# Substitutions in a nanobody against a GIY-YIG nuclease family protein

The target is a GIY-YIG nuclease family protein from Bacillota.

Target sequence: MKTSSERKRELREQYKLMRPDMGIFAVICKPNSRYYLETTENLRGAMNSTEFKLNAGMHPKKALQKDWSEFGSEEFEIRILEQIEPDDMDESRAGYEDDLALLKIVWIERLTGENIELY

Starting nanobody sequence: AVQLQASGGGFVQPGGSLRLSCAASGFTSSGDSLNWFRQAPGKEREFVSEISWVFGKTYYADSVKGRFTISRDNSKNTVYLQMNSLRAEDTATYYCAKGLRDMLGRWVIDYWGQGTQVTVSS

Here is the predicted structure of the unmutated complex.
Amino acid sequence: MKTSSERKRELREQYKLMRPDMGIFAVICKPNSRYYLETTENLRGAMNSTEFKLNAGMHPKKALQKDWSEFGSEEFEIRILEQIEPDDMDESRAGYEDDLALLKIVWIERLTGENIELY
Amino acid sequence: AVQLQASGGGFVQPGGSLRLSCAASGFTSSGDSLNWFRQAPGKEREFVSEISWVFGKTYYADSVKGRFTISRDNSKNTVYLQMNSLRAEDTATYYCAKGLRDMLGRWVIDYWGQGTQVTVSS
């Protein structure tokens, strides 16, 4: 039996595959449920670069790098949390820095409200 | 507690228009959204439209795109659904609902409001 939430989720997953690749992603340490958050205008590029740096021991966030090295990459999940889609009428709008900053604030509020620690 | 009150339903002839309202109370999170769903007799509830709370971005089901417009009054906790060019297949009970993202970014419906009946018939 499919609920309305399941149908909406399916539609949004289709749209993610077809939309610009900007938004916020997380690196989640499963053993301690701790999140690293990053916003970007290029989700795929930033997620790949972040994983590369962590595997090479070169990530600038020291606490995240320490946990990655100690627990191993298998104990982490790198996932997109939310994507930003431009308005059709605002296609001439340059940059989305304010939108990305607000998106990060929203996610920090959501996660800390659930007692999730951030890197 | 969240309360969602949908109103503005009624009887209208094909080609006509109606404007639904959803009065919201108890909203506390900037990451929420308001959604319209509808359910015709004997059918499953289906998505109609969504407006995100923080960004104001709008989404529509393909069946209503170009005919329905969702909006929010910035000074009120009220969301509207303007329904134009109504067809017999738009006949349904319309519900407003609160959505949110879980900690993994999955979209879920958190609360359902009371429905309002829309009937489109000659």

No experiment stands behind the structures or binding outcomes given here; all are computed predictions.

1. Think of p.Ser30Asp with p.Phe55His as a large downgrade to the predicted binding of the starting design, our first incumbent. Before the change, binder Ser30 in CDR1 grazes target Val106 and Glu109, and binder Phe55 in CDR2 rests against target Asp99 and Leu103. The variant cannot be placed reliably, so its contacts are unknown. Aspartate may be repelled by Glu109, and histidine may be too polar a partner for Leu103, but the two effects cannot be separated. Neither substitution is kept.

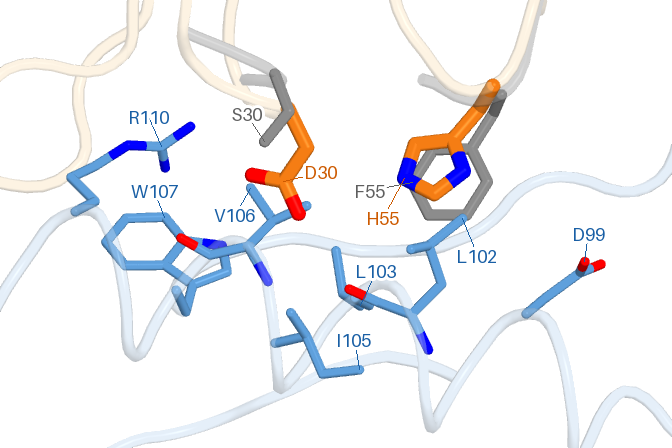
Binder p.Ser30Asp and p.Phe55His are overlaid on the incumbent's pose, with old side chains gray, new ones orange, and target residues including Asp99, Leu103 and Val106 blue. The close-ups each come from a single predicted structure, whose polar contacts are dashed; the text follows the consensus of the predictions, so the two can differ.

2. It seems that p.Arg106Gly, when placed in the incumbent, is unfavorable to predicted binding. Binder Arg106 in CDR3 makes only glancing contact with target Arg79, and the glycine variant yields no dependable model of the complex. So slight a contact does not explain the loss, though glycine may leave the loop too flexible. Arg106 stays.

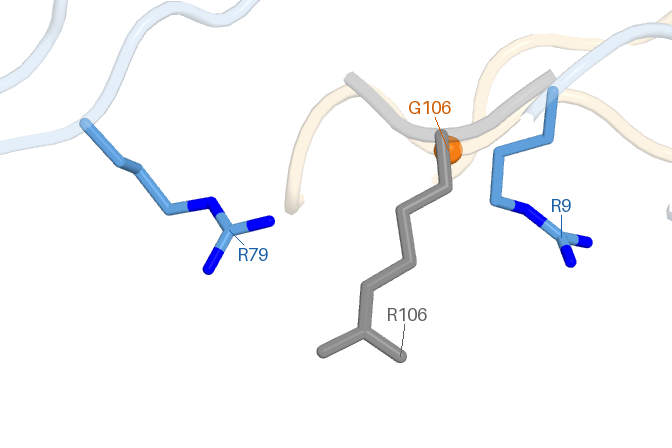
Binder p.Arg106Gly is shown with target Arg9 and Arg79.

3. Relative to the incumbent, p.Ser30Leu with p.Phe55Leu makes the modelled interaction with the target stronger. Where serine only brushed target Val106 and Glu109, binder Leu30 lies against both and forms a backbone hydrogen bond to Glu109. Binder Leu55 contacts target Leu102, whereas phenylalanine met Asp99 and Leu103, and binder Lys57 gains a salt bridge to target Asp99. Leucine plausibly suits the exposed aliphatic side chains of this target helix, although neither substitution can be credited alone. Both enter the new incumbent.

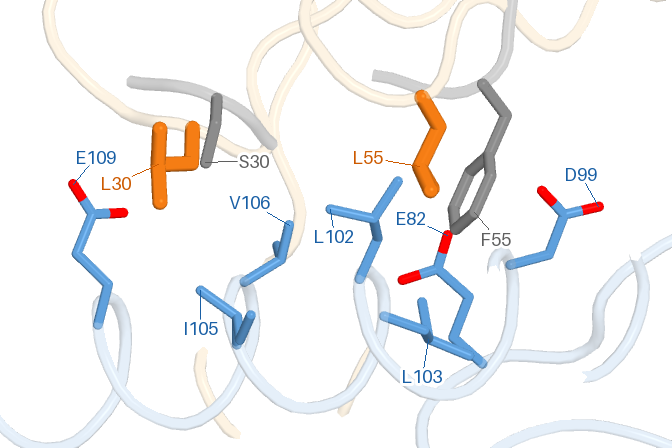
Binder p.Ser30Leu and p.Phe55Leu are shown with target Asp99, Leu102, Leu103, Val106 and Glu109.

4. Think of p.Lys57Arg as a neutral substitution for predicted binding. In CDR2, binder Arg57 preserves lysine's salt bridge to target Asp99, and adds packing against target Ile84 and a hydrogen bond to the backbone of Glu85. The shared positive charge may be what matters most here. Note that extra contacts in a model need not improve a design. The incumbent keeps Lys57.

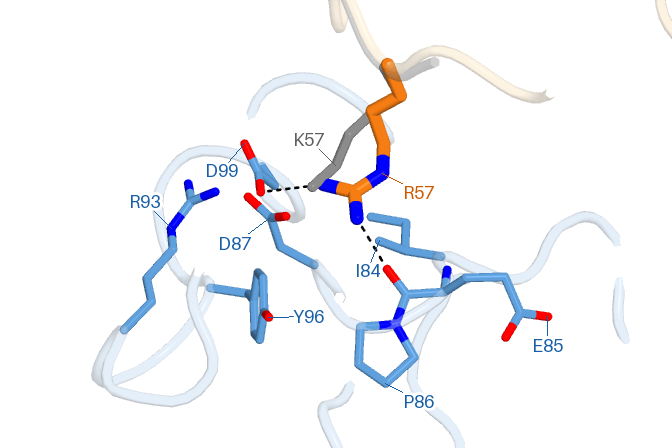
Binder p.Lys57Arg is shown with target Ile84, Glu85 and Asp99.

5. It seems that p.Leu100Asn is favorable to the incumbent's computed binding. Binder Leu100 in CDR3 has no consistent contact with the target, whereas Asn100 forms a hydrogen bond to target Arg110. An amide oxygen can accept a hydrogen bond from arginine, which a leucine side chain cannot do. The likely gain comes from exchanging a hydrophobic group that is idle at the interface for a polar one with a partner. Asn100 is carried forward.

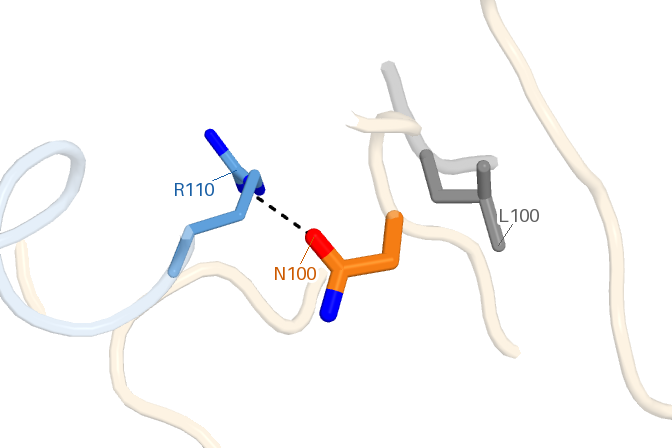
Binder p.Leu100Asn is shown with target Arg110.

6. Relative to the incumbent, p.Leu55Val with p.Arg101Ser makes the predicted interaction much weaker. Binder Leu55 contacts target Leu102. Binder Arg101 in CDR3 forms a salt bridge with target Glu82, lies against that residue and target Trp107, and makes a backbone hydrogen bond to target Arg110. No trustworthy pose emerges for the variant. Serine has neither the charge nor the reach of arginine, and valine may fall short of Leu102, so either could contribute. Both are discarded.

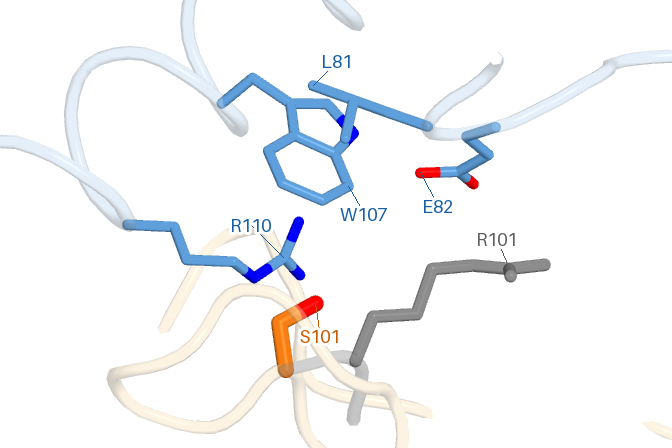
Binder p.Arg101Ser is overlaid on the incumbent's pose beside target Leu81, Glu82, Trp107 and Arg110.

7. Think of p.Arg101Tyr with p.Gly105Trp as a severe downgrade to expected binding. Tyrosine cannot reproduce the salt bridge from binder Arg101 to target Glu82. Tryptophan adds great bulk at binder Gly105, a CDR3 residue that just reaches target Leu81 and Trp107. The variant's placement is uncertain, so lost charge and crowding are both inferences, and their shares are unknown. The incumbent stands.

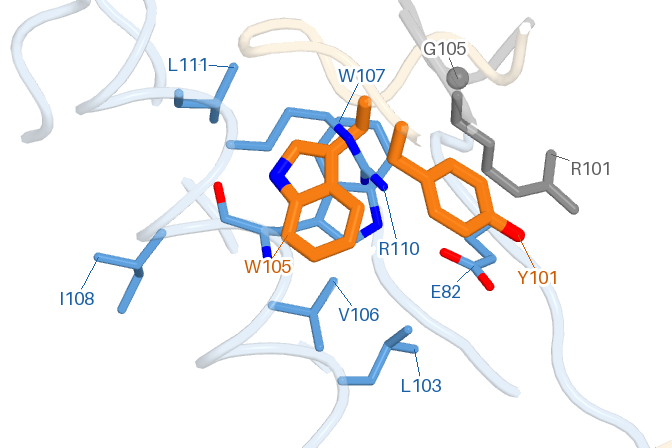
Binder p.Arg101Tyr and p.Gly105Trp are overlaid on the incumbent's pose beside target Glu82, Trp107 and Arg110.

8. It seems that p.Gly105Leu, when placed in the incumbent, is highly unfavorable to predicted binding. Binder Gly105 sits at the edge of target Leu81 and Trp107, and with leucine there the complex is no longer modelled with confidence. This trial isolates the position. Hydrophobic neighbors do not guarantee room for a hydrophobic side chain: the space may be too tight, or the loop may need backbone angles that glycine adopts most easily. Gly105 is retained.

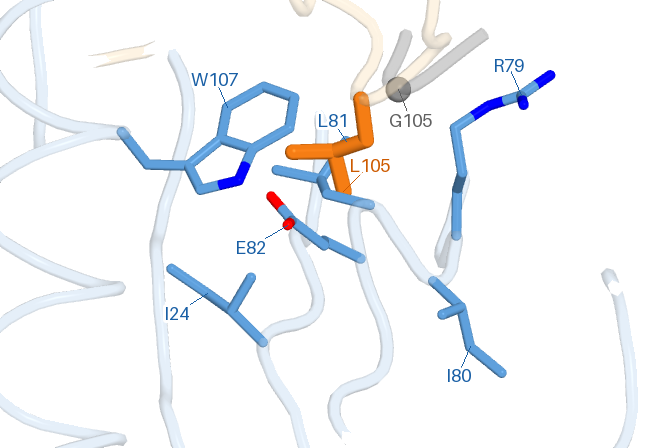
Binder p.Gly105Leu is overlaid on the incumbent's pose beside target Arg79, Leu81, Glu82 and Trp107.

9. Relative to the incumbent, p.Lys57Asn with p.Asp102Trp makes the computed interaction far weaker. Binder Lys57 pairs with target Asp99, while binder Asp102 in CDR3 lightly touches target Trp107 and Arg110. The variant has no reliable pose to inspect. A short, neutral asparagine cannot keep the salt bridge, and tryptophan may crowd the loop against the target helix, but we cannot tell which matters more. Neither is adopted.

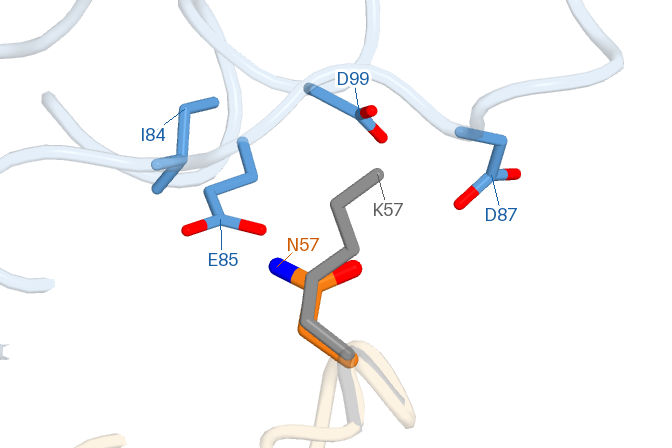
Binder p.Lys57Asn is overlaid on the incumbent's pose beside target Ile84, Glu85, Asp87 and Asp99.

10. Think of p.Ser29Tyr as a downgrade to modelled binding. Binder Ser29 in CDR1 skims target Glu109. Tyrosine finds no stable partner, and the neighboring binder Leu30 loses its backbone hydrogen bond to Glu109. The larger ring probably shifts the loop, which illustrates how a residue with little contact of its own can affect the one next door. Ser29 remains.

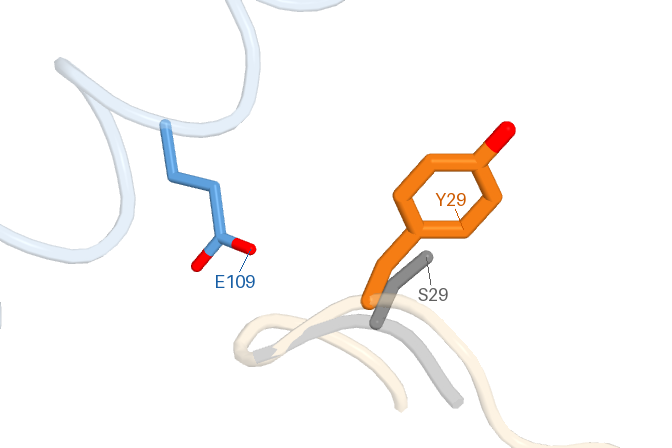
Binder p.Ser29Tyr is shown with target Glu109.

11. It seems that adding p.Gly31Glu and p.Met103Tyr to the incumbent is strongly unfavorable to predicted binding. Binder Gly31 in CDR1 lies just within reach of target Val106, Glu109 and Arg110. Binder Met103 in CDR3 nestles against target Leu111, Glu114 and Ile116, with a backbone hydrogen bond to target Tyr35. The new contacts cannot be read, because the variant settles into no convincing pose. Glutamate may crowd the helix or repel Glu109, and tyrosine may be too broad for methionine's site. The pair is dropped, with the cause unresolved.

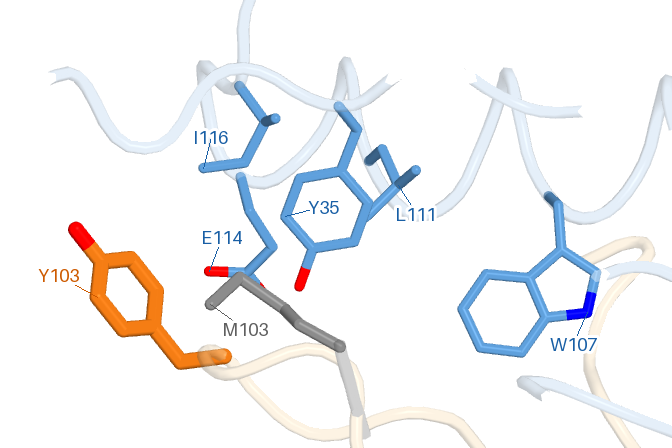
Binder p.Met103Tyr is overlaid on the incumbent's pose beside target Tyr35, Leu111, Glu114 and Ile116.

12. Relative to the incumbent, p.Gly31Ala with p.Gly105Pro makes the expected interaction much weaker. Both binder glycines make marginal contacts, Gly31 with target Val106, Glu109 and Arg110, and Gly105 with target Leu81 and Trp107. Again the variant cannot be positioned with any certainty. Proline restricts the backbone, and trial 8 suggests that replacing Gly105 could account for the loss, so alanine's own effect remains unknown. Both glycines stay.

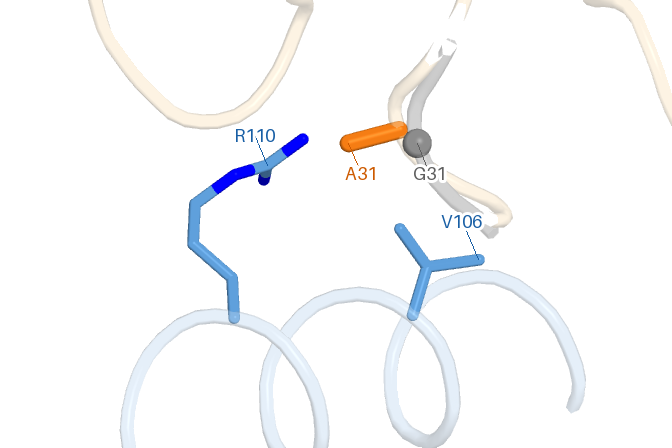
Binder p.Gly31Ala is overlaid on the incumbent's pose beside target Val106 and Arg110.

13. Think of p.Met103Pro with p.Trp107Leu as an upgrade to predicted binding. Binder Pro103 keeps methionine's packing against target Leu111, Glu114 and Ile116, along with the backbone hydrogen bond to target Tyr35. The binder's own position 107, also in CDR3, has no persistent target contact as either tryptophan or leucine. The contact changes lie elsewhere. Binder Gly31 gains a backbone hydrogen bond to target Arg110, and binder Lys57 gains packing against target Ile84 and a hydrogen bond to the Glu85 backbone. Binder Arg101 loses its packing against target Glu82 but keeps the salt bridge. Proline may stiffen CDR3 in a suitable shape, although Leu107 could equally influence how the loop sits. Both substitutions pass into the new incumbent.

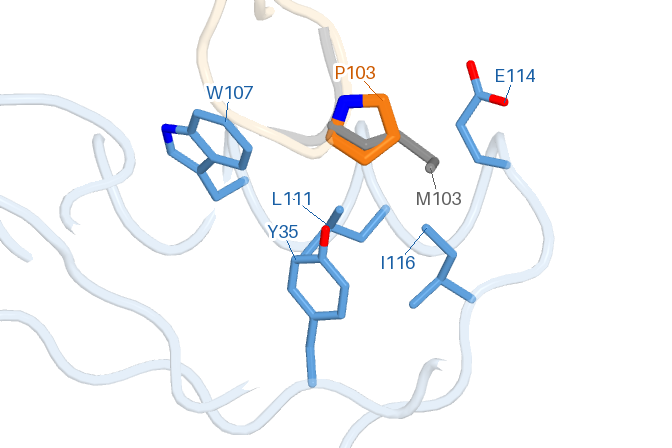
Binder p.Met103Pro is shown with target Tyr35, Leu111, Glu114 and Ile116.

14. It seems that p.Gly105Asn, when placed in this incumbent, is unfavorable to computed binding. Binder Asn105 engages the target more than glycine does, forming a hydrogen bond to the backbone of target Leu81 and leaning on target Trp107. However, binder Gly31 loses its backbone hydrogen bond to target Arg110. Binder Lys57 also trades its contacts with target Ile84 and Glu85 for a salt bridge to Glu82 and a hydrogen bond to the Gln83 backbone. Accommodating a side chain here appears to disturb the other loops, consistent with the poor showing of every other replacement tried at this position. Gly105 is kept.

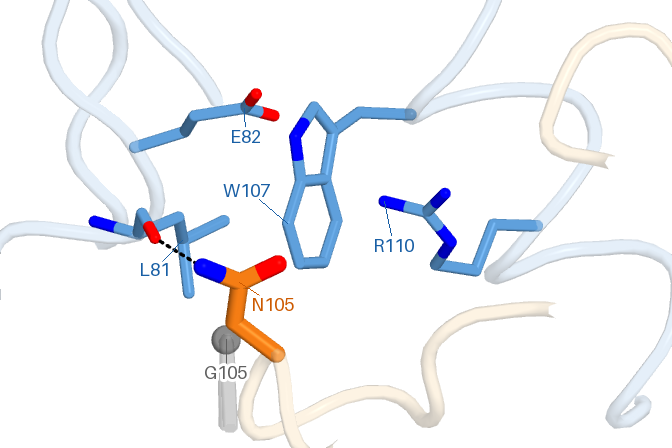
Binder p.Gly105Asn is shown with target Leu81, Glu82, Trp107 and Arg110.

15. Relative to the incumbent, p.Gly31Thr makes the modelled interaction weaker. Binder Thr31 retains the backbone hydrogen bond to target Arg110 and adds packing against target Val106, Glu109 and Arg110. Meanwhile, binder Leu30 loses its backbone hydrogen bond to Glu109, as it does in trial 10. A reasonable inference is that glycine lets CDR1 approach the helix closely, and that the added packing does not repay the disturbance. The incumbent is unchanged.

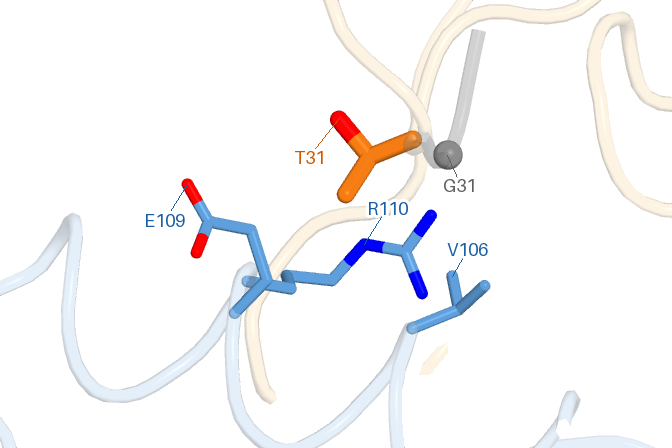
Binder p.Gly31Thr is shown with target Val106, Glu109 and Arg110.

16. Think of p.Arg101Lys as neutral for predicted binding. Binder Lys101 reproduces arginine's salt bridge to target Glu82, its packing against target Trp107 and Arg110, and its backbone hydrogen bond to Arg110. This suggests that the site accepts either long, positively charged side chain, a reading that also fits the paired serine and tyrosine variants of trials 6 and 7. Arg101 stays.

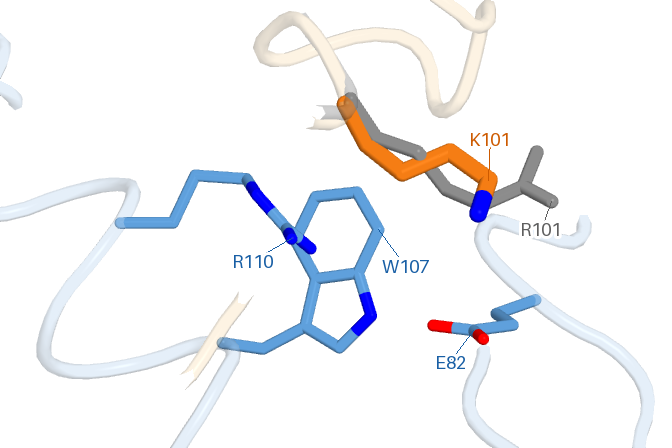
Binder p.Arg101Lys is shown with target Glu82, Trp107 and Arg110.

The best design overall is the incumbent from trial 13, which carries p.Ser30Leu, p.Phe55Leu, p.Leu100Asn, p.Met103Pro and p.Trp107Leu. Its predicted binding is far better than that of the starting design, and its interface is modelled with confidence.

Final nanobody sequence: AVQLQASGGGFVQPGGSLRLSCAASGFTSLGDSLNWFRQAPGKEREFVSEISWVLGKTYYADSVKGRFTISRDNSKNTVYLQMNSLRAEDTATYYCAKGNRDPLGRLVIDYWGQGTQVTVSS

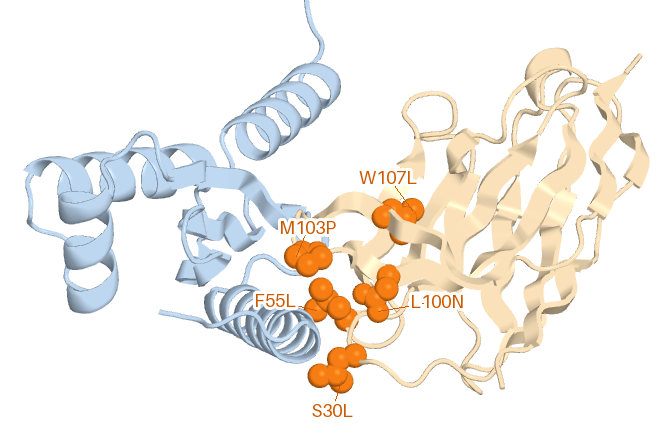
The whole final complex is shown with the target pale blue, the binder pale orange, and side chains that differ from the start as orange spheres.

For this target, the predictions favor nonpolar side chains along its helical surface: binder Leu30 against target Val106 and Glu109, binder Val54 and Leu55 against target Leu102, with Leu55 also reaching Leu103, and binder Pro103 against target Leu111, Glu114 and the nearby loop residue Ile116. The evidence for the binder's Leu30, Leu55, Pro103 and Leu107 comes from paired substitutions, so their individual contributions are unknown.

They also favor lysine or arginine at binder positions 57 and 101, facing target Asp99 and Glu82, and a hydrogen-bonding asparagine at binder position 100, facing target Arg110. Binder Tyr59 adds hydrogen bonds to target Glu82 and the Gln83 backbone. Backbone hydrogen bonds tie binder residues 30, 31, 103 and 104 to target Glu109, Arg110, Tyr35 and Arg79, respectively.

Finally, the predictions favor keeping glycine at binder positions 31 and 105, even where a side chain would add contacts. They argue against tyrosine at binder position 29 and glycine at 106. Less directly, since the evidence is paired, they argue against removing the positive charge at 57 or 101 and against placing acidic binder residues near target Glu109.